The target was a cupin domain-containing protein: MPDYAIVNLLAIDDAVGGRIPGLEGRFSRKHLGSRELGISRFTYAPNVRNPGGHSHREQEEAYVVVGGSGRVRLDDEIHDVRQWDVIRVAPEVVRAFEAGPDGLDLIAVGGHKPEGGDGVPSNSPWPDAR

The starting antibody Fv, with heavy (HC) and light (LC) chains each numbered sequentially, was: VH: QVQLQESGPGLVKPSETLSLTCTVSGFSISTAFLHWVRQAPGKGLEWLGVITGEGDTSYNTPFTSRLTISVDTSKNQFSLKLSSVTAADTAVYYCARTGHLAFAHWGQGTLVTVSS VL: EIVLTQSPDFQSVTPKEKVTITCRASQSIYYFLHWYQQKPDQSPKLLIKHASTLESGIPSRFSGSGSGTDFTLTINSLEAEDAATYYCQQSYNYPYTFGQGTKLEIK

The two are predicted to dock like this:
């Protein structure tokens, strides 16, 4: 593995694949050959949300709001977020995002990824009717 | 110092509406998930539903046609209305708040009896 | 909906013994399983969250384990004040559900 790598997140294909209309996710860990860091970009069209949430077995994550605004659900709390907010999330905390009317653009930073995957889905939906 | 306290009538006639209020303190109601849970005498716990400080709700399936949960953030209160009650609705009613998705804080509970 | 089945329904036990209560989920709920203690005429009290995390202020004789579908609450060296009904509860998906309860009595 080389000592460094450079990739452009805009050149990485969307991995969400239409499973959530209006949400795209681009993951650079594999393209960078990184073992200790994951850096991803998530873009949400206006008013789009994760329908449920997820947590991690081991990874602490942070999210940087680089564009737009919205809300984040952290377990059983909902908080507004705006550009340049940084949200640190312990592995076990269930997180889900919702874009505001101008969309939401996030950089996610993850730690070491264990073999066999790290994501743990939560199907607890947002409690609203939207 | 999180506190929740149920209040309301302890006796309701069949076919009428059961109405309870929970008064909360020690946390921001506007960011919280607030729940109602009931327990019939001698029976287990039954989740009824949840509301957020903005008024968004999710109800347990058997109650979707009869249950309304409402919130008044200016009074630090949220409420339960259950219409068309029968004897099967006799229970202790708890209001509760979750922390890390677990019910960390409970009211003391209030018994509501449905009887003619 | 996700059904939680506890075992046993009832147990009479001697102080200082080890007690094990199980909770089985009808589908994987990962670690989104919590344990509560309820004494007569009292509100439930959170003991364990996320299968194994002891709630602040709860004595260390209580512990939890398991993930997926099979979970265990253990009371090591039972004390008289532990006579109560114990419930498991899942928060993986709405509606949230509880197990049917396990009543412990002290001889």
């Amino acid at each position: 593995m080389p000592d460094y790598a450079i990739v452009n997140l805009l050149a990485i294909d969307d991995a969400v694949g239409g499973r959530i209309p209006g949400l795209e996710g681009r993951f650079s860990r594999k393209h960078l050959g990184s073992r200790e860091l994951g850096i991803s970009r998530f873009t949400y069209a206006p008013n789009v949300r994760n329908p449920g949430g997820h947590s991690h077995r081991e990874q602490e994550e942070a999210y940087v709001v680089v564009g737009g605004s919205g809300r984040v659900r952290l377990d059983d709390e909902i908080h507004d977020v705006r550009q340049w907010d940084v949200i640190r999330v312990a592995p076990e905390v269930v997180r889900a995002f919702e874009a505001g009317p101008d969309g939401l653009d996030l950089i996610a930073v993850g730690g070491h990824k264990p073999e066999g995957g790290d994501g743990v889905p939560s199907n607890s939906p947002w409690p609203d009717a939207r | 110092q999180v506190q929740l306290q149920e209040s309301g009538p302890g006796l309701v006639k069949p076919s009428e509406t059961l109405s309870l209020t929970c008064t909360v303190s020690g946390f921001s109601i506007s960011t919280a998930f607030l729940h109602w849970v009931r327990q019939a005498p001698g029976k287990g716990l039954e989740w009824l539903g949840v509301i957020t400080g903005e008024g968004d709700t999710s109800y347990n399936t058997p109650f979707t046609s009869r249950l309304t949960i409402s919130v008044d953030t200016s009074k630090n209160q949220f409420s339960l209305k259950l219409s068309s009650v029968t004897a099967a609705d006799t229970a202790v009613y708890y209001c509760a708040r979750t922390g890390h998705l677990a019910f960390a804080h409970w009211g003391q509970g209030t018994l509501v009896t449905v009887s003619s | 909906e996700i059904v939680l089945t506890q075992s046993p329904d009832f147990q009479s036990v001697t102080p200082k013994e080890k007690v094990t209560i199980t909770c089985r989920a009808s589908q994987s709920i990962y670690y989104f399983l919590h344990w509560y203690q309820q004494k007569p005429d009292q509100s439930p009290k959170l003991l364990i969250k996320h299968a194994s995390t002891l709630e602040s202020g709860i004595p260390s004789r209580f512990s939890g384990s398991g993930s997926g579908t099979d979970f265990t609450l253990t009371i090591n060296s039972l004390e008289a004040e532990d006579a109560a009904t114990y419930y498991c509860q899942q928060s993986y998906n709405y509606p949230y559900t509880f197990g049917q309860g396990t009543k412990l009595e002290i001889k």

All structures and binding effects described here were computed rather than measured.

The first mutant was HC S58E + LC Y30I + LC N93S. HC Ser58 had rested on target Pro127, LC Tyr30 on target Val120 and Pro121, and LC Asn93 on target Asn123. Predicted affinity turned out far lower than that of the starting design. No reliable pose emerged, although the loss of an aromatic ring from a nonpolar patch may have contributed.

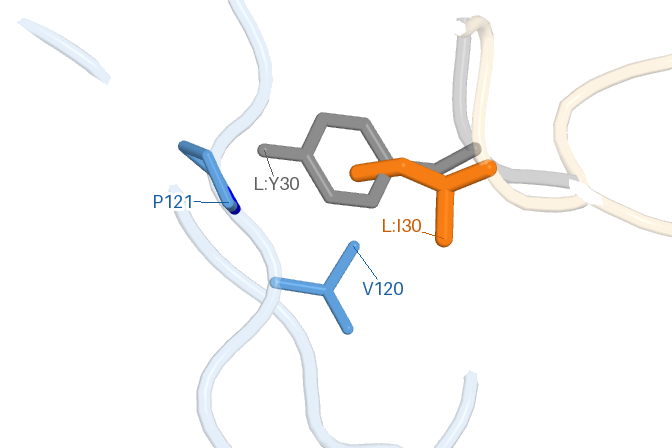
LC Y30I is shown with the old side chain in gray, the new one in orange, and target Val120 and Pro121 in blue. Throughout, dashed lines are the polar contacts of just the one model drawn; the text follows the consensus of the predictions, so the two can differ.

In HC F33N + HC H100T + LC Y30K, LC Tyr30 changed alongside HC Phe33, which had packed against target Arg73, Asp76, Glu77, Ile78 and Pro127, and HC His100, which had hydrogen-bonded to target Asp75 and Asp76. Recognition of the target was predicted to deteriorate sharply. The binder could not be placed with confidence; trading two aromatic rings for polar groups plausibly removed useful packing.

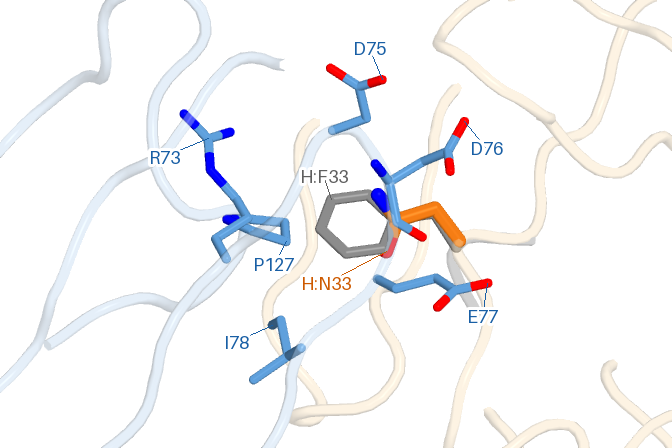
HC F33N is overlaid on the earlier pose beside target Arg73, Asp76, Glu77, Ile78 and Pro127.

HC G99Q + LC N93Y replaced a glycine whose backbone had hydrogen-bonded to target Asp76 and the asparagine beside target Asn123. The pair weakened predicted binding relative to the starting design. The new contacts were uncertain, but either larger side chain may have been hard to accommodate.

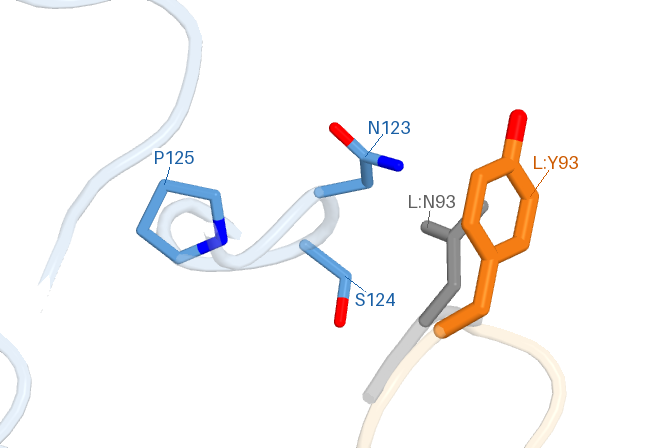
LC N93Y is shown with target Asn123, Ser124 and Pro125.

Next came HC T98N + HC L101A + LC Y96R. HC Thr98 had hydrogen-bonded to target Asp76, HC Leu101 had lain against target Asp75 and Val94, and LC Tyr96 had grazed target Ser124. This mutant was predicted to bind far less tightly than the starting design. It gave no dependable pose, though shortening the leucine probably sacrificed hydrophobic contact.

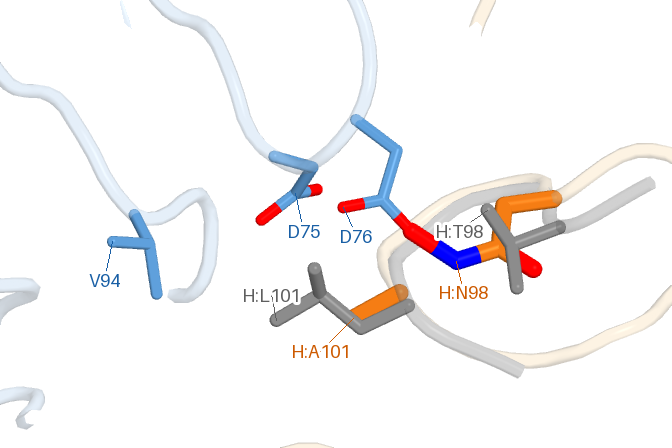
HC L101A and HC T98N are shown with target Asp75, Asp76 and Val94.

HC D56E + LC F32Y altered an aspartate near the like-charged target Asp128 and a phenylalanine resting on target Val94 and Val120. This form was modelled to grip the target more tightly and became the best design so far. HC Glu56 remained near target Asp128 but formed salt bridges with target Arg49 and Arg71, presumably through its extra reach. LC Tyr32 kept the ring's packing, extended it to target Pro121 and Ser122, and hydrogen-bonded to target Ser55 and the Pro121 backbone. LC His50 also gained contact with target Glu92. Either mutation could have supplied the benefit.

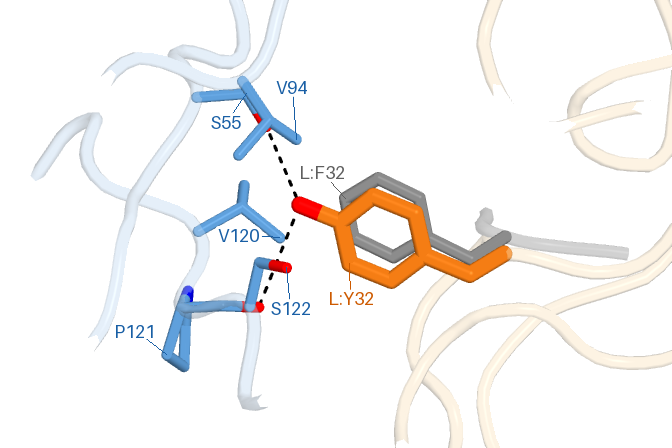
LC F32Y is shown with target Ser55, Val94, Val120, Pro121 and Ser122.

On that background, HC E56D + HC G99E changed the glutamate bridging target Arg49 and Arg71 and the glycine bonded to target Asp76. The combination was a setback for predicted binding. HC Asp56 lost both salt bridges, while HC Glu99 kept the backbone bond. The lost bridges were a likely cause, although extra negative charge near target Asp76 may also have mattered.

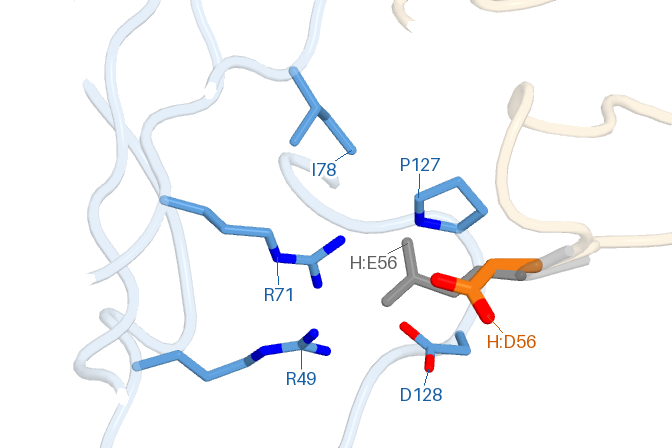
HC E56D is shown with target Arg49, Arg71 and Asp128.

HC G99N + LC Y30V + LC H50Y replaced the glycine at target Asp76, the tyrosine on target Val120 and Pro121, and the histidine on target Glu92. Computed affinity came out far below that of the best design so far. Without a trustworthy pose the cause remained open, but the result echoed earlier mutants lacking HC Gly99 or LC Tyr30.

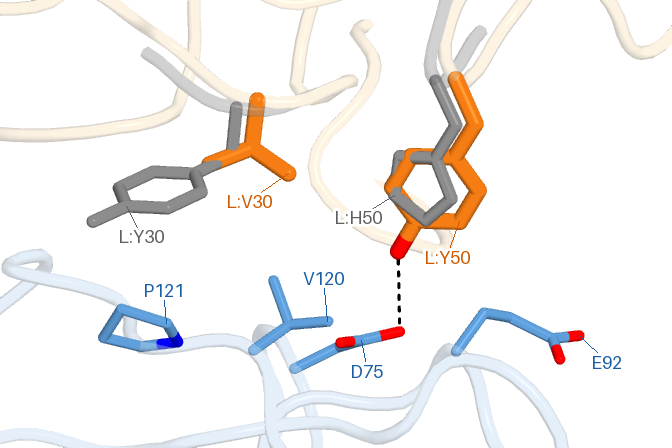
LC Y30V and LC H50Y are shown with target Asp75, Glu92, Val120 and Pro121.

In HC R97M + LC Y92H, the original arginine had formed a salt bridge with target Glu77. The tyrosine had packed against target Ser122 and Asn123, with its backbone bonded to target Asn123 and Ser124. Recognition was expected to deteriorate severely. The pose was unresolved, but methionine cannot form a salt bridge, and histidine may have offered too little packing surface.

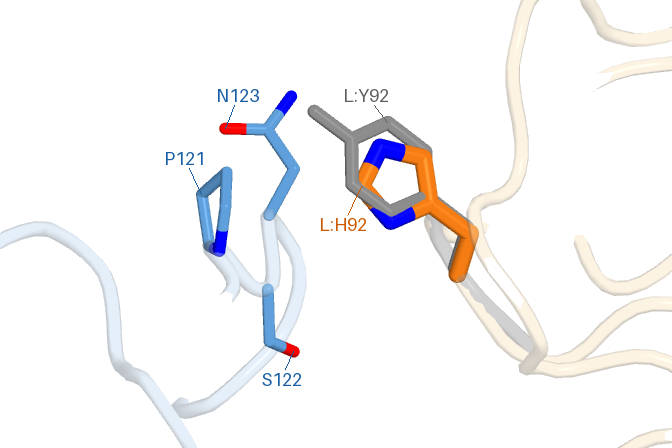
LC Y92H is overlaid on the earlier pose beside target Pro121, Ser122 and Asn123.

LC H50N + LC N93Y changed residues lying against target Glu92 and Asn123, respectively. The mutations weakened modelled binding. LC Asn50 scarcely reached target Glu92, whereas LC Tyr93 still met target Asn123. Nearby, LC Tyr32 lost its packing against target Pro121, and LC Ser91 its backbone hydrogen bond to target Ser124, suggesting a wider loosening of the light-chain contacts.

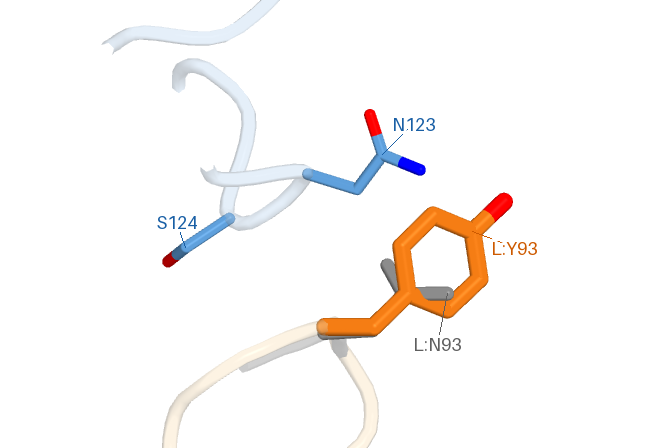
LC N93Y is shown with target Asn123 and Ser124.

HC A32K + HC E56V + LC Y31N followed. HC Ala32 had brushed target Asp76, HC Glu56 had paired with target Arg49 and Arg71, and LC Tyr31 had hydrogen-bonded to target Ser55 and leaned on Val120. The mutant was predicted to bind less tightly than the best design so far. HC Lys32 gained a salt bridge to target Glu77, but HC Arg97 lost its own, so the lysine apparently displaced an existing partner. HC Val56 packed without salt bridges, LC Asn31 barely reached target Val120, and HC Phe33 and LC His50 also lost some packing.

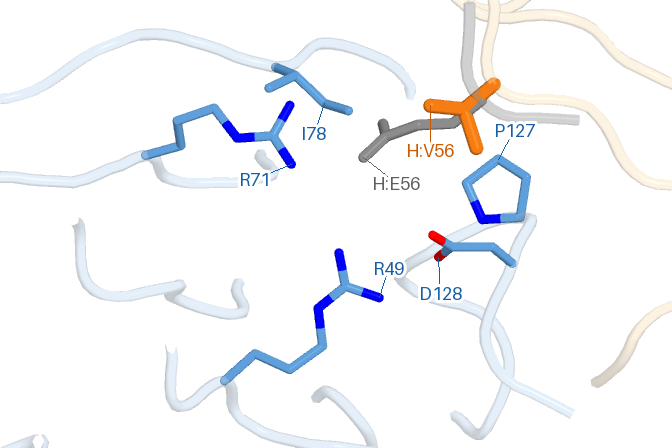
HC E56V is shown with target Arg49, Arg71, Pro127 and Asp128.

HC A32S + HC L101M + LC N93S altered the alanine near target Asp76, the leucine on target Asp75 and Val94, and the asparagine on target Asn123. This form was computed to grip about as tightly as the best design so far and was not carried forward. Both heavy-chain replacements reproduced the old contacts. LC Ser93 added hydrogen bonds to target Asn123, which may have merely replaced bonds to water.

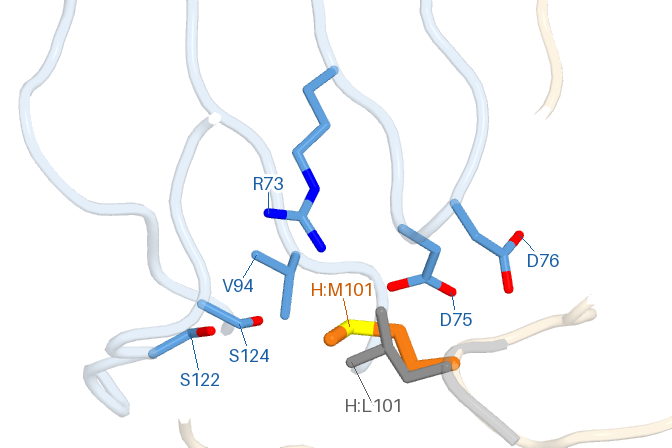
HC L101M is shown with target residues including Asp75, Asp76 and Val94.

In HC F33L + HC E54R + HC T98A, the phenylalanine had packed against target Arg73, Asp76, Glu77, Ile78 and Pro127. The glutamate had paired with target Arg71 while lying near target Asp80, and the threonine had hydrogen-bonded to target Asp76. The combination was a large improvement for predicted binding and became the best design so far. HC Leu33 retained the phenylalanine's contacts. HC Arg54 formed a salt bridge with target Asp80 and lay against target Arg71 despite their like charges. HC Ala98 still touched target Asp76 without the hydrogen bond, and LC Tyr94 gained a hydrogen bond to target Arg73. Pairing with target Asp80 and an easier fit of the smaller side chains were both plausible reasons, but no mutation was tested alone.

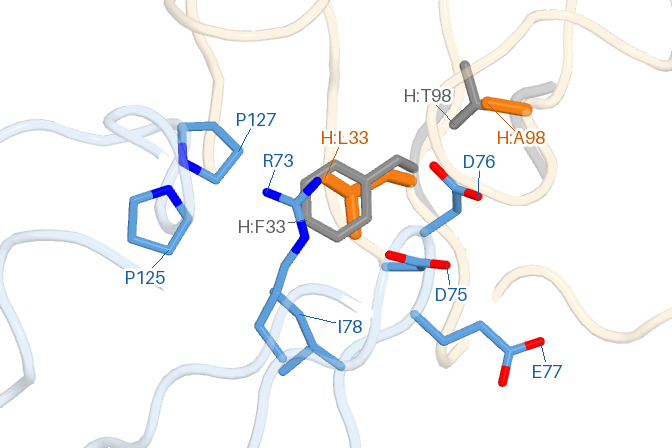
HC F33L and HC T98A are shown with target Arg73, Asp76, Glu77, Ile78 and Pro127.

HC L101M + LC N93S was then made in this design, where the leucine lay on target Asp75 and Val94, and the asparagine touched target Asn123 and hydrogen-bonded to Ser124. The pair had little effect on predicted binding and was not kept. HC Met101 again matched the leucine's contacts, while LC Ser93 traded the asparagine's contacts for a hydrogen bond to target Asn123. Both positions appeared to tolerate conservative changes.

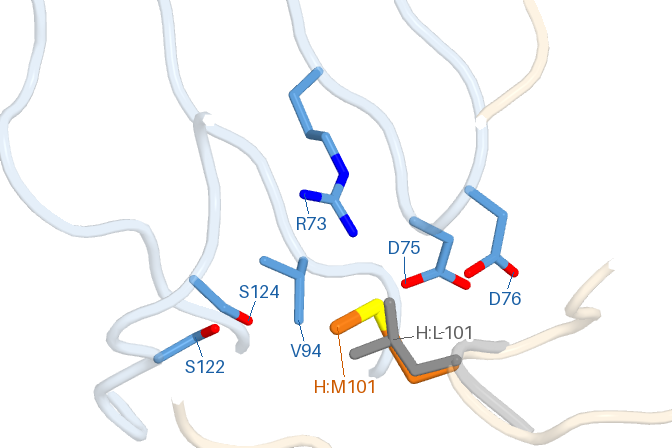
HC L101M is shown with target Arg73, Asp75, Asp76, Val94, Ser122 and Ser124.

HC E56Y + HC L101Y + LC Y30M replaced the glutamate paired with target Arg71, the leucine on target Asp75 and Val94, and the tyrosine on target Val120 and Pro121. Predicted affinity turned out far lower than that of the best design so far. No convincing pose was obtained; a lost salt bridge, crowding at HC position 101 or the missing LC ring could each have contributed.

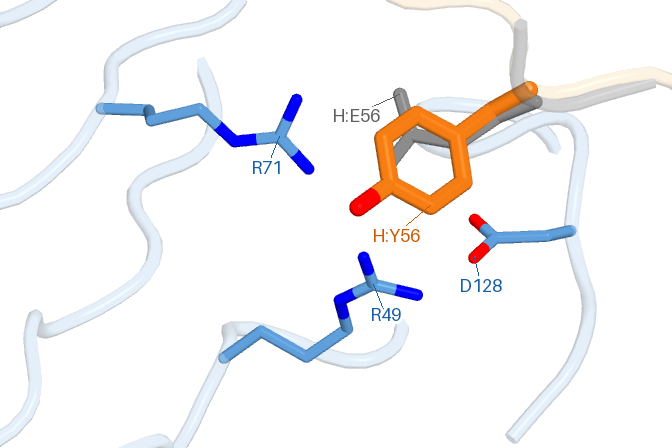
HC E56Y is overlaid on the earlier pose beside target Arg49, Arg71 and Asp128.

The best design overall carried HC F33L + HC E54R + HC D56E + HC T98A + LC F32Y. Its interface was modelled with confidence, and it was predicted to bind far more tightly than the starting design.

Its sequence was: VH: QVQLQESGPGLVKPSETLSLTCTVSGFSISTALLHWVRQAPGKGLEWLGVITGRGETSYNTPFTSRLTISVDTSKNQFSLKLSSVTAADTAVYYCARAGHLAFAHWGQGTLVTVSS VL: EIVLTQSPDFQSVTPKEKVTITCRASQSIYYYLHWYQQKPDQSPKLLIKHASTLESGIPSRFSGSGSGTDFTLTINSLEAEDAATYYCQQSYNYPYTFGQGTKLEIK

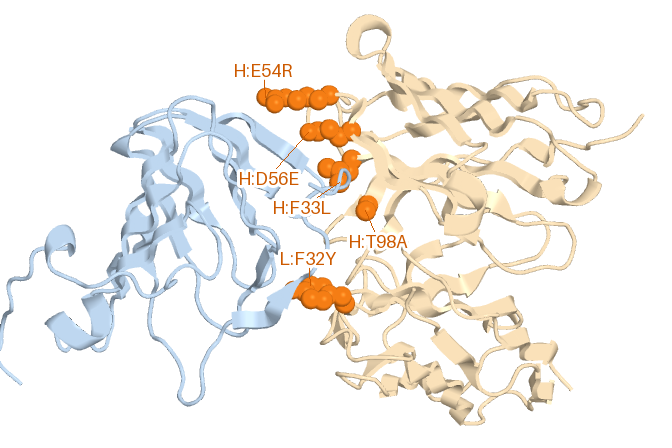
The final complex is shown with the target in pale blue, the binder in pale orange and the mutated side chains as orange spheres.

The predictions favored a heavy chain that met target Asp75 to Ile78 with backbone hydrogen bonds and moderately sized nonpolar side chains: leucine at HC 33, and leucine or methionine at HC 101. Small HC Ala98 and Gly99 sat against target Asp76, while HC Arg97 paired with target Glu77 and HC His100 bonded to target Asp75. Long charged side chains suited the neighboring patch, where HC Arg54 reached target Asp80 and HC Glu56 reached target Arg71. Along target Val120 to Ser124, the favored design placed tyrosines at LC 30, 31, 32, 92 and 94, with a small polar residue at LC 93.

Predicted binding fell in mutants that enlarged HC Gly99, removed the charge of HC Arg97, replaced HC Glu56, put asparagine at HC 33, or put alanine or tyrosine at HC 101. It also fell in those that replaced LC Tyr30, Tyr31, His50 or Tyr92, or put tyrosine at LC 93. Because every mutant combined several mutations, each of these single-position preferences remained an inference.